# A nanobody against the bacterial toxin RelE, swap by swap

The starting design was a nanobody modelled against the addiction module toxin RelE, with its CDR loops gathered on an acidic helix and its framework resting on nearby strands and a loop. All structures and binding changes here came from computational prediction, not lab measurement.

Target sequence: MLDFIYHTKFEKEIAALRRQFCNIDEAIKIFQRLCEVQFNTSSPQSIIAPAKLHRVKQSDIWTLWKIELAVPKSNLRPNQFPRLWFCVQGGRIAFLCIATHIDNYSDNGMADIALERATDIF

Starting nanobody: QVQLVESGGGVVQPGRSLRLSCAASGFISSIKVIGWYRQAPGKQRELVASINLRLGIINYADSVKGRFTISRDNSKNTMYLQMNSLKPEDTAVYYCATPLRVGSDVKTYWGQGTQVTVSS

This is the structural model for those sequences.
Amino acid sequence: MLDFIYHTKFEKEIAALRRQFCNIDEAIKIFQRLCEVQFNTSSPQSIIAPAKLHRVKQSDIWTLWKIELAVPKSNLRPNQFPRLWFCVQGGRIAFLCIATHIDNYSDNGMADIALERATDIF
Amino acid sequence: QVQLVESGGGVVQPGRSLRLSCAASGFISSIKVIGWYRQAPGKQRELVASINLRLGIINYADSVKGRFTISRDNSKNTMYLQMNSLKPEDTAVYYCATPLRVGSDVKTYWGQGTQVTVSS
């Protein structure tokens, strides 16, 4: 059973996204269930499509990932899905930041923000 | 740069206690999280416990919950790991570590390690 940790600024970002995506909480729950398999500490299995899951940075104690978070029961194309940055360390996963193309984000900018937030937790 | 120095390791019988110390020096104002890690012979290094110094958030590995306690002494820039009810599987070299931002990357600074041996 993995331990999911929400960075406080991620919590604010997800709250704002609820106004844009009524199914965003369901998307997070589905992703957490996928994580229980993908990042299982005993028997990990690669069930998340490689094209959707990107390794952003690796430290000697954790790995920073980005995923295109599929929102269920939506008319969105994959490039319209929000992007979630998260860190994995053993049996712990920290959700660090989330953004959409409407937020006018940059991948390098969000990766740097995620790295800074990871050092608040790990 | 940050320097971390562990102490307090030793040889003890099962069921006994040890207290490890991690003394931090150098550019310590940049430290946000300090963690204890251990590595047994032939095994990968694993997290034991961590503490966020600003927020007070503490995490433990499942294998040590209820037996180990992490704490700090702000006046001495020292973090402690109280290890109670020690078991043979706790035998390992224990390291303290902290991740710091270095440019666009993160670098982990490690102490030298202290040996803990639990045997009858």

Numbering runs sequentially along each chain, not by an antibody scheme. The target helix presented Asp112, Glu116 and Asp120 to the binder's Lys32 and Arg101, while the framework's Tyr37, Leu47 and Trp110 covered the target's Asp60, Ile61, Gln89 and Arg92.

## The charged face of the helix

The first variant changed Arg101 to Gly and Ser104 to Arg in CDR3, and was predicted to bind worse than the start. Arg101 had formed salt bridges with the target's Asp112 and Glu116, which glycine cannot do, while Ser104 had only grazed RelE. No reliable pose showed where the new arginine went.

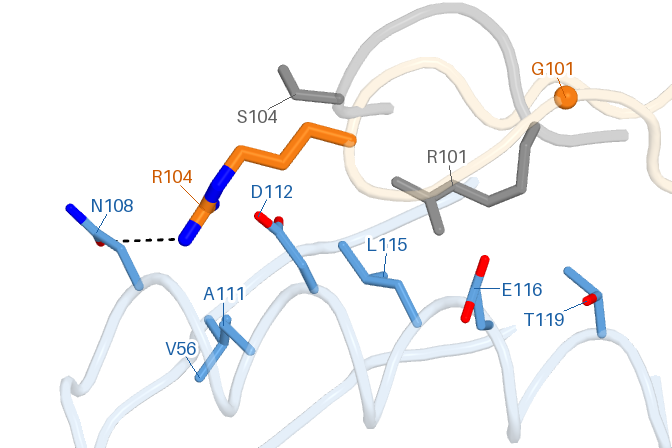
Arg101 to Gly and Ser104 to Arg near target Asp112 and Glu116, with old side chains gray, new ones orange and target residues blue. Here and below, any dashes link polar atoms that lie close in one sampled model; the text follows the consensus of the predictions, so the two can differ.

Swapping Lys32 to Thr in CDR1, with Ser50 to Phe and Asn52 to Gln in CDR2, made predicted affinity fall sharply. Lys32 had paired with the target's Glu116 and Asp120, Asn52 had hydrogen-bonded to the Asp120 backbone, and Ser50 had brushed Arg92. The new placement was uncertain, but lost charge plausibly contributed.

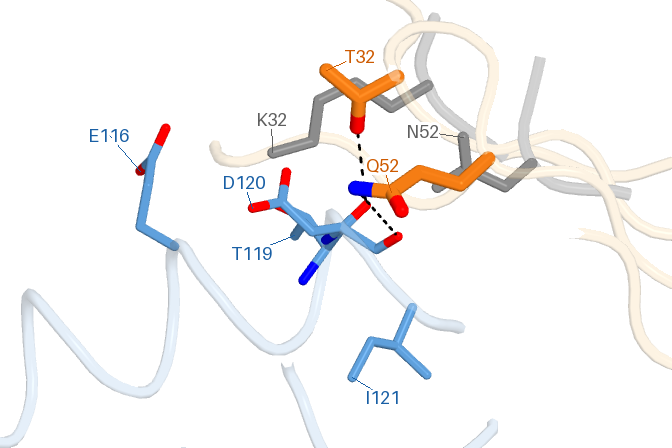
Lys32 to Thr and Asn52 to Gln beside target Glu116 and Asp120.

Asn59 to Gly in CDR2 with Arg101 to Phe scored below the parent sequence. Glycine removed the side chain lying against the target's Arg92, and phenylalanine could not replace arginine's salt bridges. Without a dependable model, neither could be singled out.

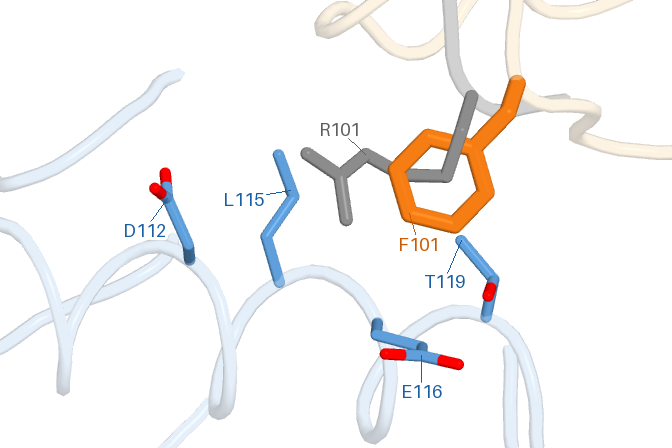
Arg101 to Phe near target Leu115 and Glu116.

The calculation disfavored Lys32 to Arg, Asn59 to Gln and Asp105 to Gln together. Position 32 stayed positive, but CDR3's Asp105 lost the charge that had paired with the target's Lys57. That may have been the cost, though the pose was unresolved.

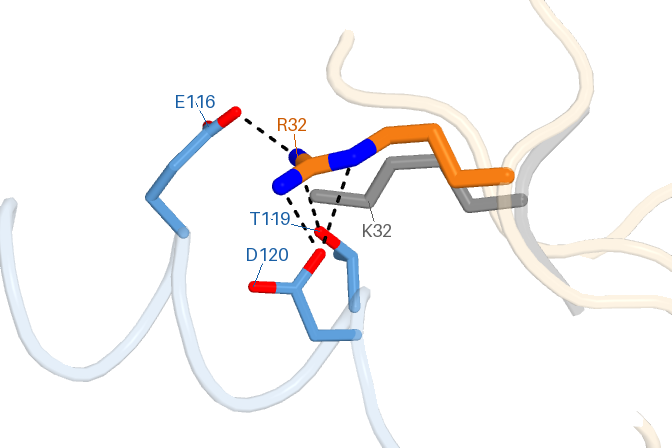
Lys32 to Arg beside target Glu116, Thr119 and Asp120.

## The target's C-terminal end

Val33 to Arg in CDR1 with Leu100 to Val in CDR3 was predicted to bind worse. Val33 had nestled against the target's Asp120, Ile121 and Phe122, whereas Leu100 had no consistent contact. No clear pose emerged, but a long, charged side chain probably suited this largely hydrophobic spot poorly.

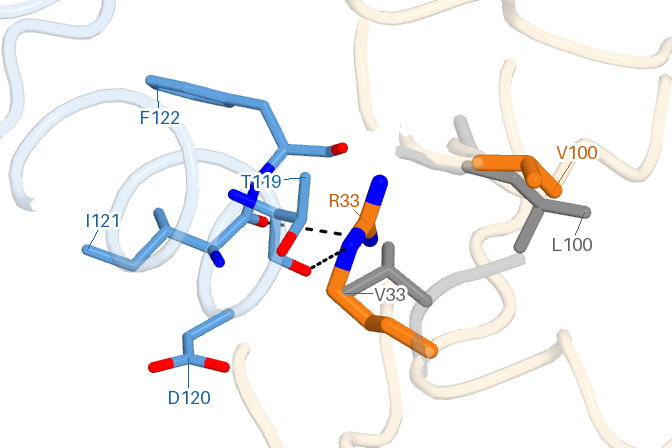
Val33 to Arg and Leu100 to Val, with target Ile121 and Phe122.

Pairing Val33 to Arg with Lys107 to Glu in CDR3 scored far below the parent sequence. Lys107 had no steady partner and the variant could not be placed reliably, so contacts did not explain the larger drop.

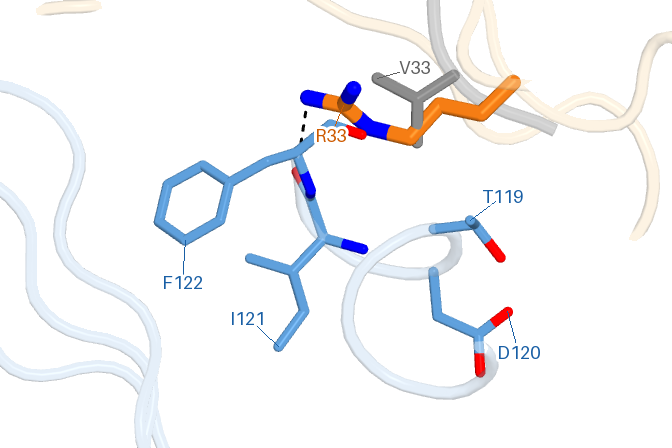
Val33 to Arg near target Asp120, Ile121 and Phe122.

Lys32 to Thr, Asn52 to Tyr and Arg101 to Tyr were strongly disfavored as a set. Both positive charges paired with the acidic helix disappeared, and a bulky ring replaced the asparagine bonded to the target's backbone. The resulting geometry was uncertain.

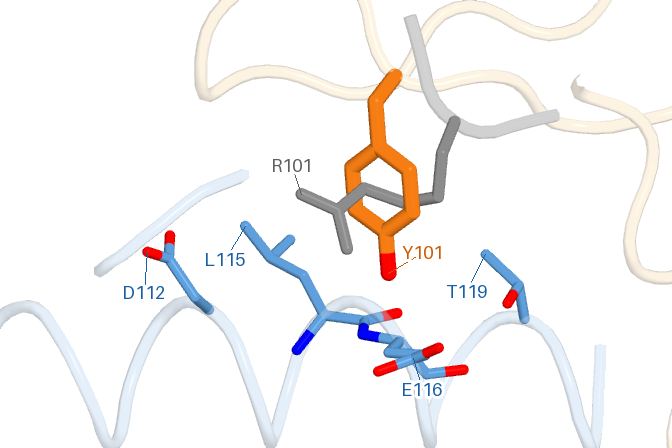
Arg101 to Tyr near target Asp112, Leu115 and Glu116.

With Val33 to Ile, Asn59 to Glu and Arg101 to Asn, predicted affinity fell steeply. Isoleucine added bulk by the target's Phe122, and asparagine gave up the salt bridges at 101. Glutamate might have paired with the target's Arg92, but no trustworthy pose supported that.

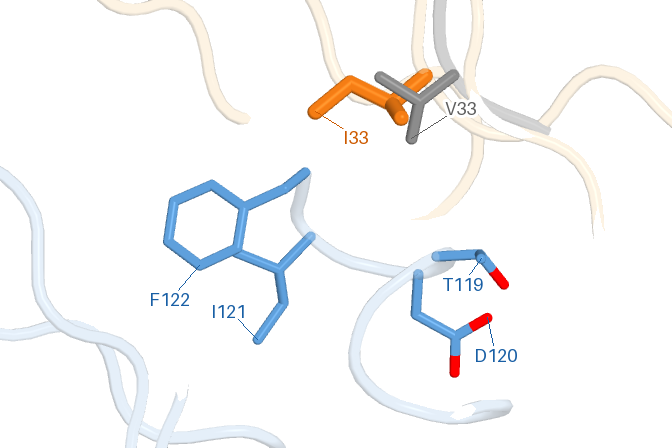
Val33 to Ile beside target Ile121 and Phe122.

Val33 to Ala with Asn52 to Ser was predicted to bind far better, and became the parent sequence. Ala33 still touched the target's Ile121 and Phe122 but no longer Asp120, and Ser52 kept the hydrogen bond to the Asp120 backbone. Elsewhere in CDR2, Arg54 gained a salt bridge to Asp120, Leu55 settled against that same residue, and Ile57 reached the target's Ile5. The smaller side chains may have let the loop sit closer, although neither swap was tested alone.

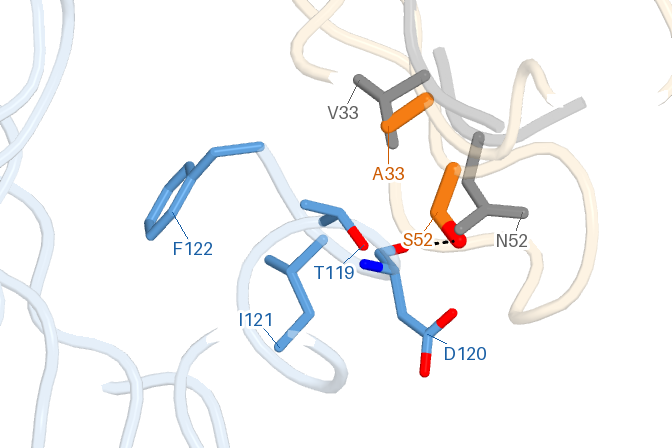
Val33 to Ala and Asn52 to Ser by target Asp120, Ile121 and Phe122.

## CDR2 and CDR3 around the helix

Ile57 to Val with Arg101 to Thr scored far below this new parent sequence. Val57 still met the target's Ile5. Thr101 hydrogen-bonded to the target's Glu116, and Ser104 to Asp112, but arginine's salt bridges vanished and the binder's Val106 lost touch with Thr119. The new hydrogen bonds apparently did not make up the difference.

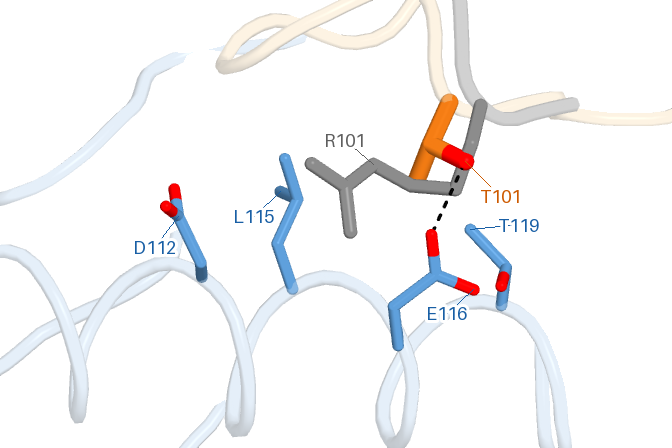
Arg101 to Thr near target Asp112, Leu115 and Glu116.

Ala33 to Val, Leu55 to Glu and Val102 to Arg left predicted affinity about level, and were not kept. Val33 regained contact with the target's Asp120, and position 102 still had no steady partner. Glu55 hydrogen-bonded to the target's Thr8 but sat near the like charge of Asp120, perhaps cancelling the benefit. Valine's return also suggested that alanine alone might not explain the earlier gain.

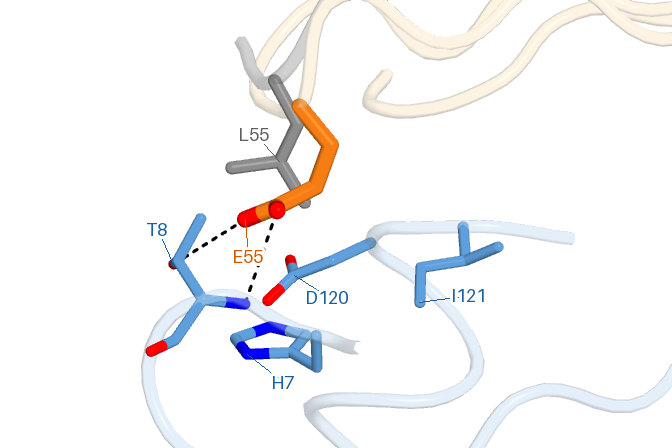
Leu55 to Glu among target His7, Thr8 and Asp120.

Ser52 to Thr, Arg54 to Lys and Asp105 to Tyr were predicted to bind much worse. The first two swaps were conservative but altered residues holding the target's Asp120, and the third removed the charge paired with its Lys57. The model was too uncertain to show what survived.

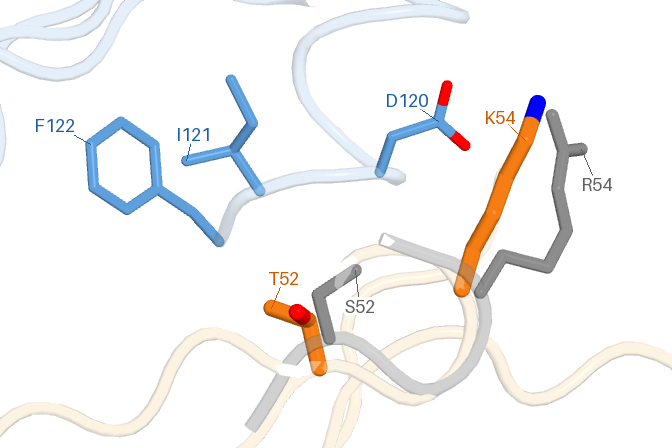
Ser52 to Thr and Arg54 to Lys near target Asp120.

Arg101 to Gly, Asp105 to Trp and Thr108 to Asn were heavily disfavored. Although no firm pose resulted, CDR3 had evidently given up the charges facing the target's Asp112, Glu116 and Lys57, along with the threonine resting on Asp60 and Ile61.

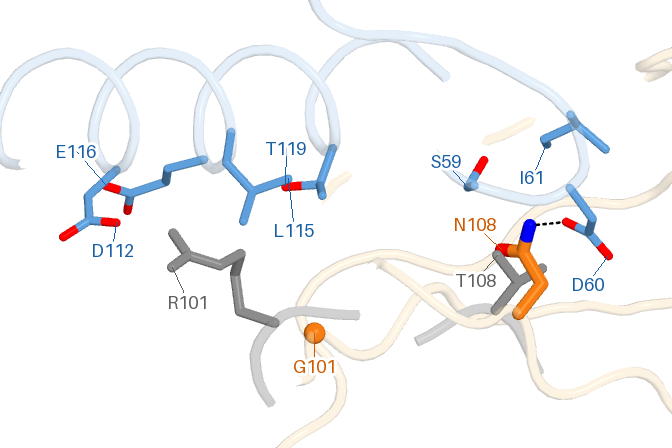
Thr108 to Asn and Arg101 to Gly, with target Asp60, Ile61, Asp112 and Glu116.

## CDR1 and its neighbors on the helix

With Lys32 to Arg, Leu100 to Ile and Arg101 to Tyr, predicted affinity rose, and all three entered the parent sequence. Arg32 kept the salt bridges to the target's Glu116 and Asp120, Ile100 just grazed Thr119, and Tyr101 lay against Leu115 and Glu116. The binder's Ala33 gained a backbone-to-backbone hydrogen bond with Thr119 and its Ser104 bonded to Asp112, while Thr108 left the target's Ile61.

Salt bridges from position 101 were therefore dispensable here, perhaps because a broad ring still covered the helix. Arg32 and Tyr101 had each appeared in disfavored variants, so their surroundings seemed to matter.

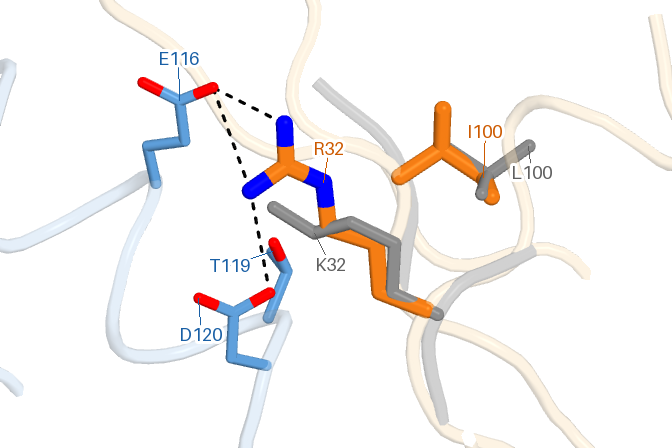
Lys32 to Arg and Leu100 to Ile near target Glu116, Thr119 and Asp120.

Arg32 to Leu, Ser52 to Gly and Ser104 to Pro scored far below the updated parent sequence. The pose was unreliable, but none of these side chains could supply the earlier salt bridges or hydrogen bonds to the target's Asp112, Glu116 and Asp120.

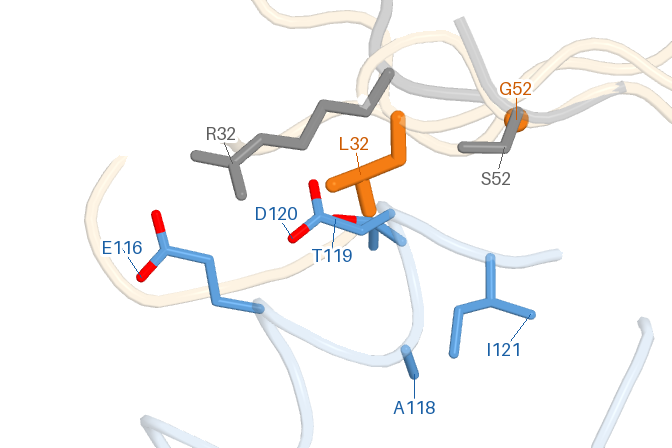
Arg32 to Leu and Ser52 to Gly, laid onto the earlier design's pose, near target Glu116 and Asp120.

Arg32 to Ser with Asn59 to Gln was predicted to bind worse. Gln59 kept the target's Arg92 and added contact with Ile5 and a hydrogen bond to the Ile121 backbone, while the binder's Arg54 pressed against Asp120. Ser32, however, scarcely reached the helix, and the lost salt bridges probably outweighed those gains.

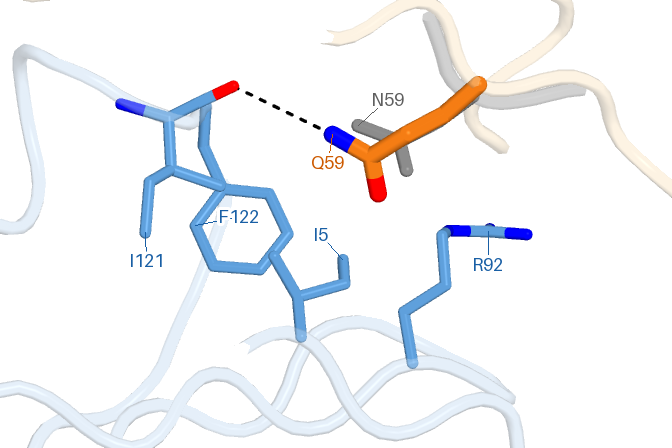
Asn59 to Gln among target Ile5, Arg92 and Ile121.

## The whole interface

The best design carried Lys32 to Arg, Val33 to Ala, Asn52 to Ser, Leu100 to Ile and Arg101 to Tyr. It was predicted to bind far better than the start, with a confidently modelled interface.

Final nanobody: QVQLVESGGGVVQPGRSLRLSCAASGFISSIRAIGWYRQAPGKQRELVASISLRLGIINYADSVKGRFTISRDNSKNTMYLQMNSLKPEDTAVYYCATPIYVGSDVKTYWGQGTQVTVSS

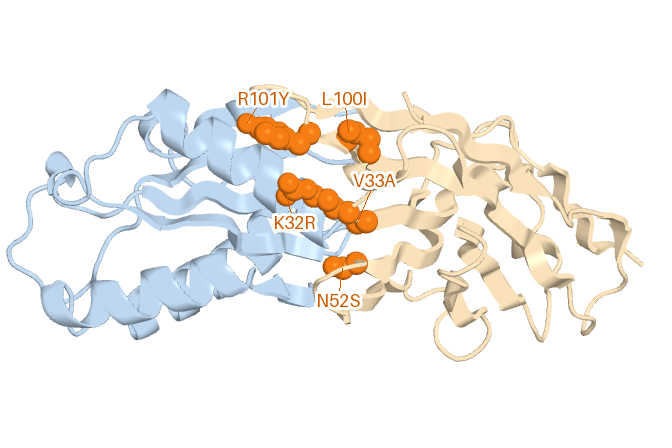
The final complex, with the target pale blue, the binder pale orange and side chains that differ from the start as orange spheres.

The predictions favored a binder that held the end of RelE's acidic helix: a long, positive side chain at 32 for the target's Glu116 and Asp120, alanine or valine at 33 against Phe122, and serine at 52 bonding to the Asp120 backbone, with Arg54 alongside. In CDR3 they favored arginine or, in the right setting, tyrosine at 101 over the target's Leu115 and Glu116, plus aspartate at 105 facing Lys57. The framework's Tyr37, Leu47 and Trp110 stayed in contact but were never varied.

Variants were disfavored when they neutralized 32 or 105, went larger than valine at 33, put glycine, threonine or bulkier residues at 52, or left a small side chain at 101. Because every variant combined swaps, these preferences remain inferences.